# Editing a nanobody against a nucleoside deaminase

Target, a nucleoside deaminase from Actinomycetota: MLDELEPPMRRALELAWEAYRAGSFPVGSVITDPRGDIVVEGRNRAGEGEAPPGRMRNSAIAHAEVDALSQLPMGEYSQHTLYTSLEPCLLCRSAMVMTHIGTVHFLAADSLCEGLDRLPEINGHASRRHPTMAGPGHGVVAEFAGTLPMAVLLLFNRDGTTAAHYAQHAPSRVAAARRILDEDLWPPRRLSLEAAIDHLSPVLSG

Starting nanobody, numbered sequentially along the chain: EVQLVESGGGLVQAGGSLRLSCVASGITSSSYSMAWYRQPPGNERDWVATIAMGMTKYADSVKGRFTVSRDNAKNTLYLQMNSLEPEDTATYYCWDMPREIWGQGTLVTVSS

Predicted complex (target, then binder):
């Protein structure tokens, strides 16, 4: 369950839950140094009017990965690892190329990201600098990490092109996300992350 | 220190309308993700409505009768309540989602 995640990935998921409770899109990220110590934490802040100084907020690009990567001063990061709760989008992969982050682990797949692994085949700069990608994870915790953002998206974009894409490419996750909405997790309950996963396990397994 | 202050409650006859306000003080920027809850006499707080990331969602019991809106220039969240019923009698609270704080509440009493 949650304690079977590597500590950095568990922390990224805790930050995703924090974002969800704050009314933002539920994605979280951390960066570890070569010793494996967490040196940076980030999370989505799209739904928030305040953030620590220098951090993005109230913006469609206030993504967890960018929030984490933008805290890195100019330097060498090819031996650093980013852990994120959801497969990185094109924006976030571009930030990874710019920082030359060495490795990225993601917990939940996102079908909107189809084809992005081919960036190193298409663009020479990306070929030289794109991180090694590891993911997705498996099991109920990984399904939670992917289904919770889907549920928020369905509230946000019920009949839009993104919802249509997921209905076609991830129908079982859409069904799980709709059942999450029926369980009244939006607005967020004051559950711990572990309690929320336990509460939703029947929906996520089915 | 941030405080939320609700106002606009009072006594109203069934079928009437009220507009509640929630003003955030002690901050320099708007809170964009907020919710309304209500606590009927002798009961727990129930969710009423949420506004987050430019959208709204309503409890089934108030859908079509209540409307959430926000005036960012005044840092104020509103709840317009129409077609009020005696079952709507409650203390109404606003909730700031990122800060996890409650307002003091404003009492709404709907008489038959």

All structures and binding effects described here are computed predictions, and none has been measured.

## Contacts from the three CDR loops

What happens when M55E puts an acid into the binder's CDR2?

Prediction: Predicted affinity falls. Methionine lies against target L155 and F156, whereas glutamate keeps only F156. A charge probably suits this hydrophobic patch poorly.

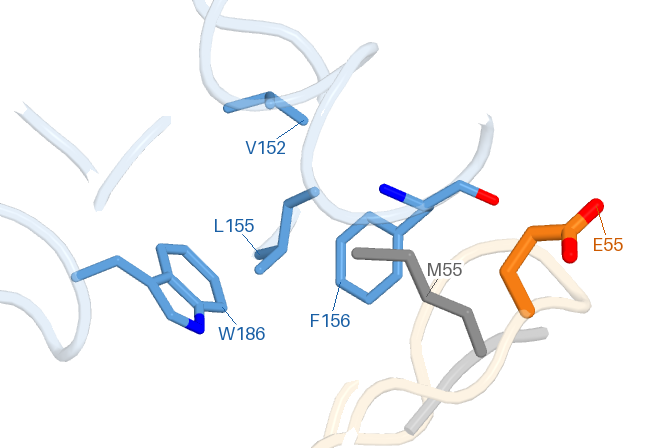
M55E near target L155 and F156, with the old side chain gray, the new one orange and target residues blue. Here and below, any dashes link polar atoms that lie close in one sampled model; the text counts only contacts that most of the models share.

How does the CDR3 edit P98A affect the complex?

Prediction: It is predicted to destabilize the complex. The proline ring rests on target A22 and E48, which alanine only grazes. Proline also restricts the backbone, so the loop may lose rigidity along with packing.

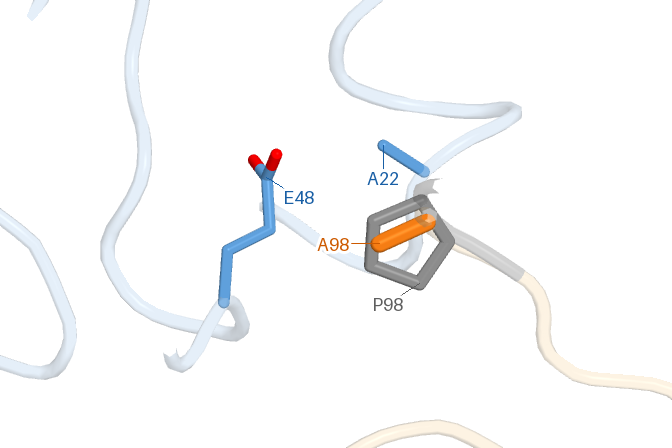
P98A beside target A22 and E48.

What follows from lengthening a polar CDR1 side chain with S33Q?

Prediction: The modelled interface deteriorates sharply, and the mutant cannot be placed reliably. Serine sits against target G23 and hydrogen-bonds to the backbone of G23 and G47. Glutamine can form hydrogen bonds too, but is probably too long for such a close approach.

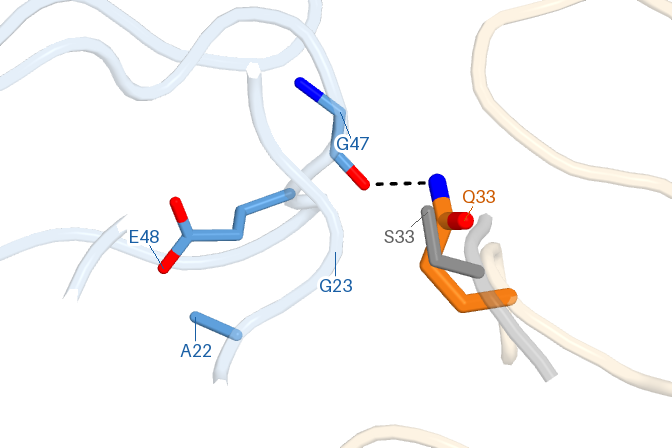
S33Q with target A22, G23, G47 and E48.

Does I27Y, an aromatic edit in CDR1, alter binding?

Prediction: Predicted binding is essentially unchanged. Both side chains merely brush target E50. The binder's T28 gains hydrogen bonds to E50 without a net benefit, perhaps because water competes for them. The starting design remains the current lead.

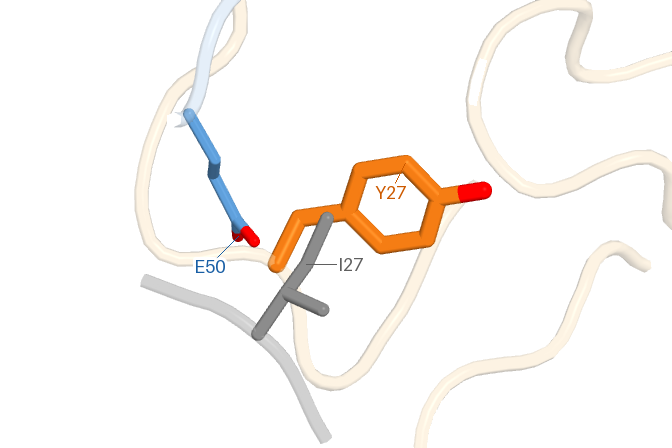
I27Y next to target E50.

How does an aromatic ring fare in CDR2 with M55Y?

Prediction: Predicted affinity rises, and this mutant becomes the current lead. Tyrosine contacts target L155, where methionine met both L155 and F156. Elsewhere, binder K57 gains packing on target L181, while binder M97 loses target G23. A broad ring may suit the hydrophobic patch, though the contacts alone do not explain the gain.

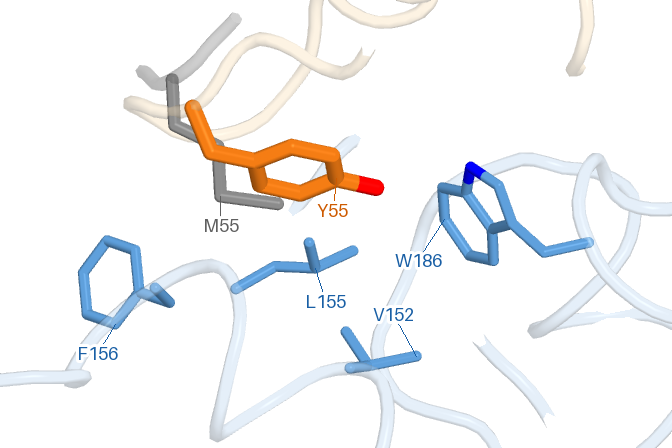
M55Y among target V152, L155, F156 and W186.

What does the amide introduced by M97Q do in CDR3?

Prediction: The mutant is far inferior by the score, and its binding position is uncertain. In the current lead, methionine packs against target A22. Glutamine is similar in length, so the likely cost is a polar group on a nonpolar contact.

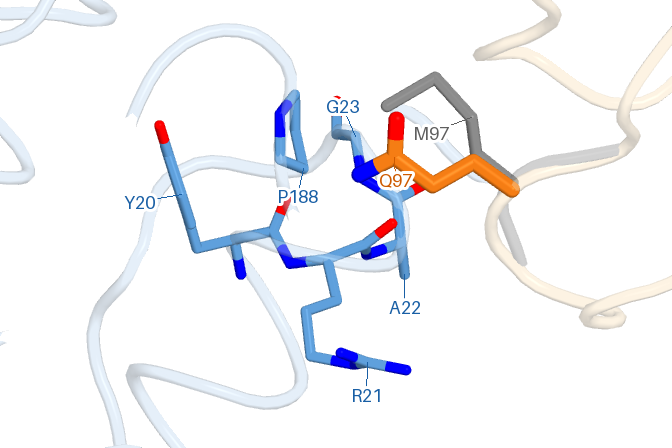
M97Q laid onto the earlier design's pose, near target R21, A22, G23 and P188.

How does M53V, an exchange of hydrophobic residues in CDR2, turn out?

Prediction: Predicted binding is greatly reduced, with no dependable pose. Methionine reaches target S24, F25, A46 and G47. Short, branched valine presumably cannot span these residues, which suggests that reach and shape matter as well as hydrophobicity.

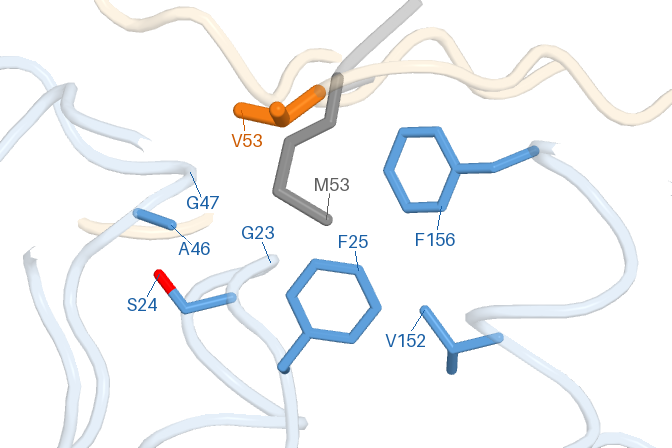
M53V with target S24, F25, A46 and G47.

## CDR2 beside target L155 and F156

What is the effect of K57S, which replaces a long, charged CDR2 side chain?

Prediction: The modelled interface improves, and K57S joins M55Y in the current lead. Lysine lay along target L155, L181 and W186 and hydrogen-bonded to the L181 backbone. Serine instead bonds to the L155 backbone and packs against L155 and F156.

Binder Y55 loses target L155, but binder W47 gains it, binder T50 meets target F156, and binder S33 adds a main-chain hydrogen bond with target G47. The smaller residue seems to let the nanobody settle more snugly.

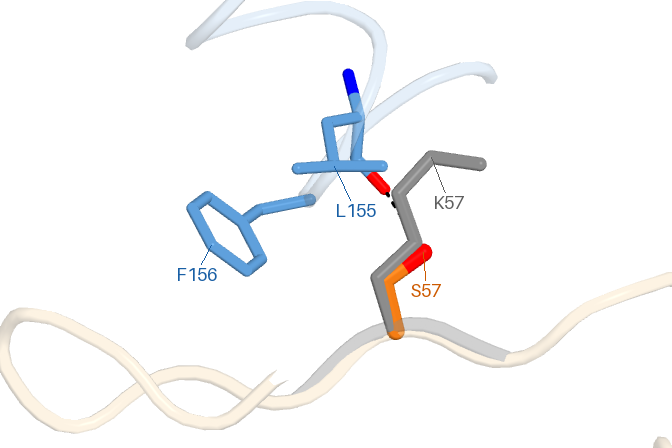
K57S beside target L155 and F156, with the old binder laid onto the new pose.

What comes of removing the ring's hydroxyl with Y55F?

Prediction: Predicted affinity holds about level, so the current lead keeps tyrosine. Either ring packs against target F156, implying that the hydroxyl adds little. New contacts from binder S29 to target E50, and a salt bridge from binder E100 to target R190, bring no clear advantage.

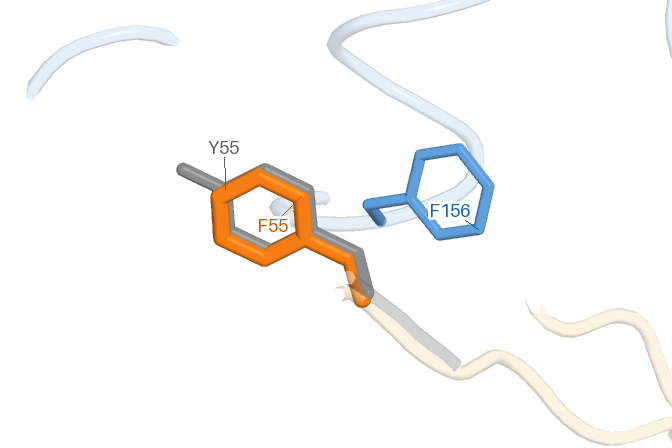
Y55F against target F156.

How does arginine compare with serine in S57R?

Prediction: Predicted affinity falls steeply. Arginine recovers lysine's contacts with target L155, L181 and W186 and adds a salt bridge to D184. However, serine's bond to the L155 backbone disappears, as do the contacts that binder S33, W47 and T50 gained with K57S. The salt bridge apparently cannot make up for that fit.

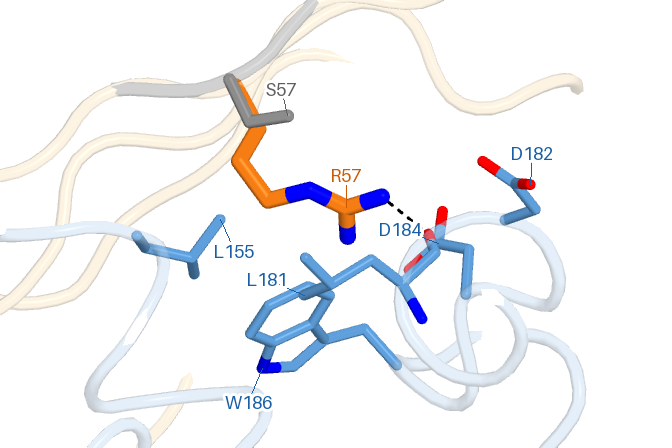
S57R near target L155, L181, D184 and W186, with the old binder laid onto the new pose.

What about a nonpolar side chain at the same position, S57M?

Prediction: This edit is predicted to destabilize the complex severely. Methionine touches target L155 and W186 but cannot make serine's side-chain hydrogen bond. The nanobody shifts, with its W47 leaving target L155 and its T50 and A52 leaving target F156. Since methionine is uncharged, length looks like the problem it shares with arginine.

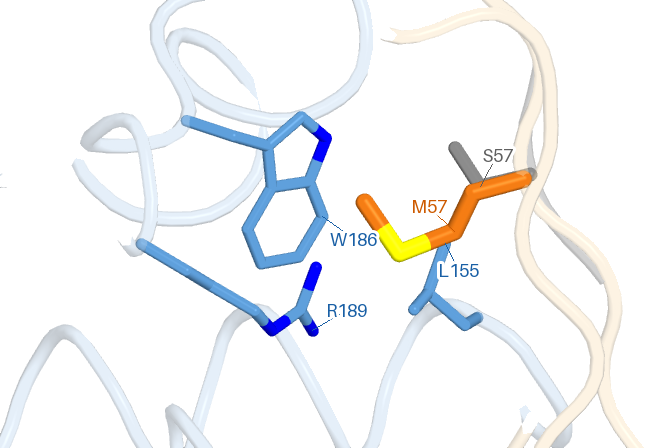
S57M near target L155 and W186, with the old binder laid onto the new pose.

## Around target G23 and F156

How does the complex respond to S33A in CDR1?

Prediction: Predicted binding is much reduced, and no trustworthy pose emerges. Alanine should fit wherever serine does, but it lacks the hydroxyl that bonds to the backbone of target G23 and G47. Small size alone therefore seems insufficient.

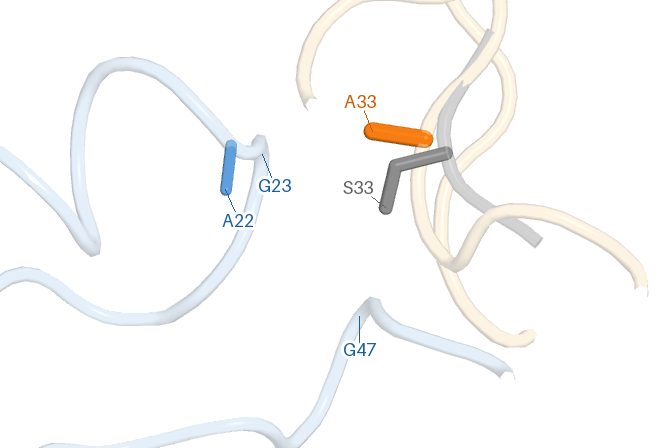
S33A laid onto the earlier design's pose, with target A22, G23 and G47.

What does removing a methyl group with T50S do in CDR2?

Prediction: The mutant is inferior by the score. Serine still touches target F156, as threonine did, and binder W47 gains a contact with target W186. The contacts give no clear cause, though the methyl may fill space beside the F156 ring.

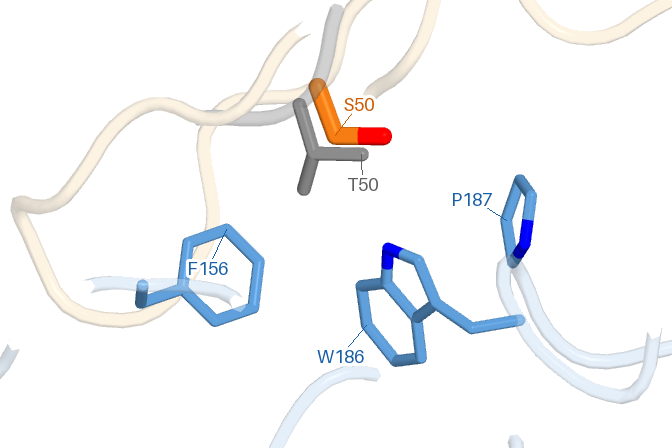
T50S near target F156, W186 and P187.

How does a short amide perform in CDR2 with S57N?

Prediction: The modelled interface deteriorates markedly. Asparagine preserves serine's packing and backbone hydrogen bond with target L155 but loses F156. Binder Y32 also loses target E48, although binder M53 and Y55 gain target F156 and N157, respectively. Even modest extra bulk appears to disturb the fit.

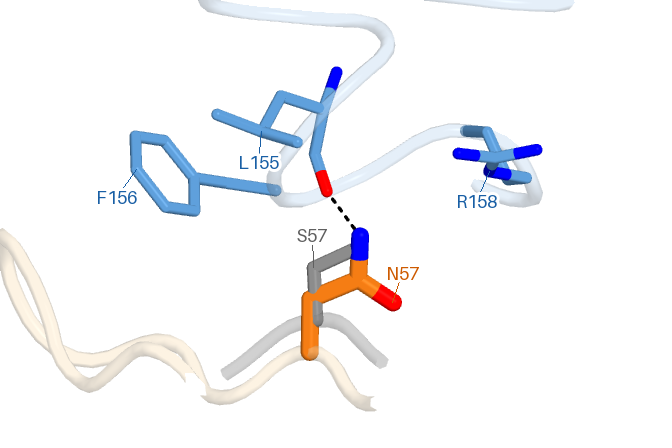
S57N with target L155, F156 and R158.

What results from placing a ring in CDR3 with M97Y?

Prediction: Predicted affinity drops a long way, and the pose is left in doubt. Methionine now rests on target G23, where a rigid ring may be hard to accommodate. Together with M97Q, this points to a need for a flexible, nonpolar side chain.

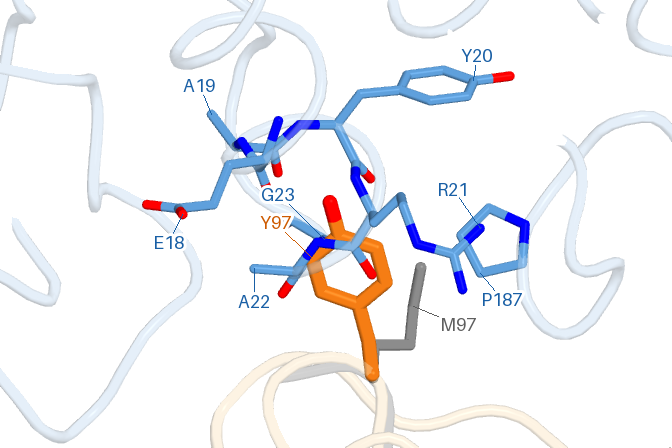
M97Y laid onto the earlier design's pose, near target R21, A22, G23 and P187.

## CDR1 and CDR2 near target G47

What happens when Y32N exchanges a CDR1 ring for an amide?

Prediction: The edit is predicted to stabilize the complex and is carried into the current lead. Tyrosine leaned on target E48, whereas asparagine hydrogen-bonds to the backbone of G49. Binder S31 also gains a hydrogen bond to target N58. This glycine-rich, acidic target loop probably suits a compact polar partner better than a ring.

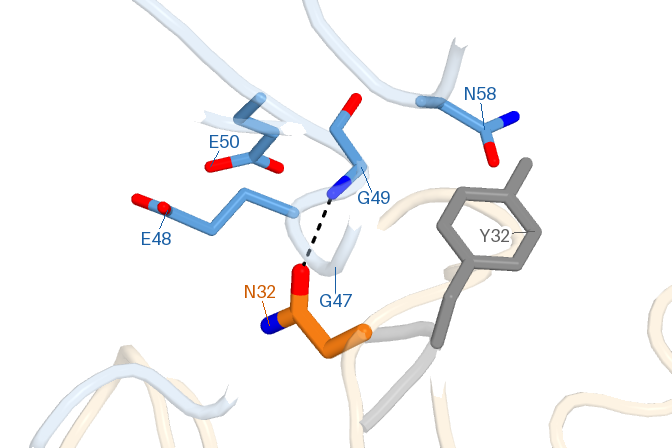
Y32N beside target E48, G49 and N58.

How does added hydrophobic bulk play out in CDR2 with A52I?

Prediction: Predicted binding is strongly reduced. Alanine sits against target F156, while isoleucine meets G23, L155 and W186 instead. Binder N32 trades target G49 for G47 and N58, binder S31 loses its bond to target N58, and binder S33 loses its main-chain bond with target G47. The bulk seems to disrupt CDR1's hydrogen bonding.

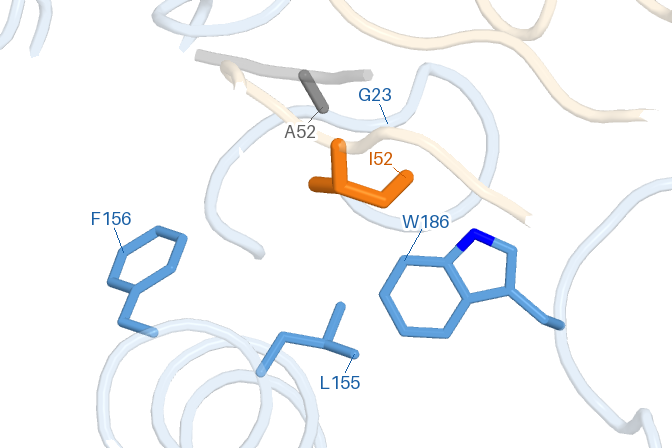
A52I among target G23, L155, F156 and W186.

What does a branched side chain do in CDR1 with S33I?

Prediction: By the score, the mutant is greatly inferior, and its placement is unreliable. Isoleucine removes the hydroxyl that bonds to target G23 and G47 and adds bulk. With glutamine and alanine, it suggests that this position needs both small size and a hydrogen-bonding group.

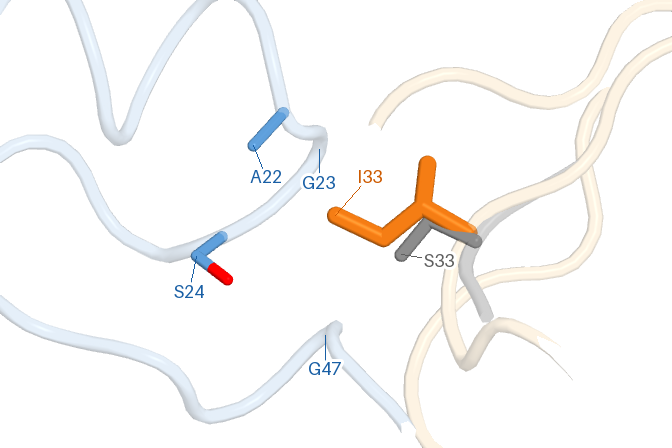
S33I laid onto the earlier design's pose, with target A22, G23, S24 and G47.

## The complex as a whole

The best design combines Y32N, M55Y and K57S. Its predicted binding is greatly improved over the start, and its interface is modelled with confidence.

Final sequence: EVQLVESGGGLVQAGGSLRLSCVASGITSSSNSMAWYRQPPGNERDWVATIAMGYTSYADSVKGRFTVSRDNAKNTLYLQMNSLEPEDTATYYCWDMPREIWGQGTLVTVSS

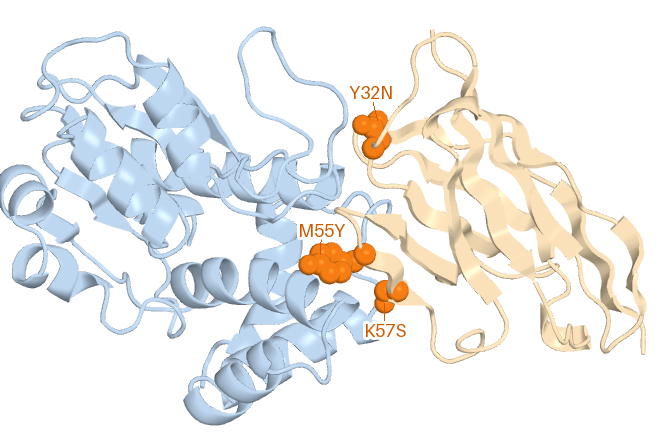
The final complex, with the target pale blue, the binder pale orange and side chains that differ from the start shown as orange spheres.

## What this target wants from a binder

Along the target's exposed backbone, the predictions favor small polar side chains: binder S33 at target G23 and G47, binder N32 at target G49, and binder S57 at target L155. Around target F156, they favor an aromatic ring at binder position 55, with threonine at 50 and alanine at 52.

The models also favor keeping binder M53 against target S24, F25 and A46, binder M97 against target A22 and G23, and binder P98 against target A22 and E48. Salt bridges from binder R99 to target E50 and binder E100 to target R21, and packing of binder Y37, W95 and W102 on target P188, round out the interface but were not tested by edits.

On the binder, the predictions argue against extra bulk at 33, 52 and 57, loss of the hydroxyl at 33, an acid at 55, shortening 50, 53 or 98, and an amide or ring at 97. They favor a close fit that preserves neighboring hydrogen bonds over added contacts that disturb it.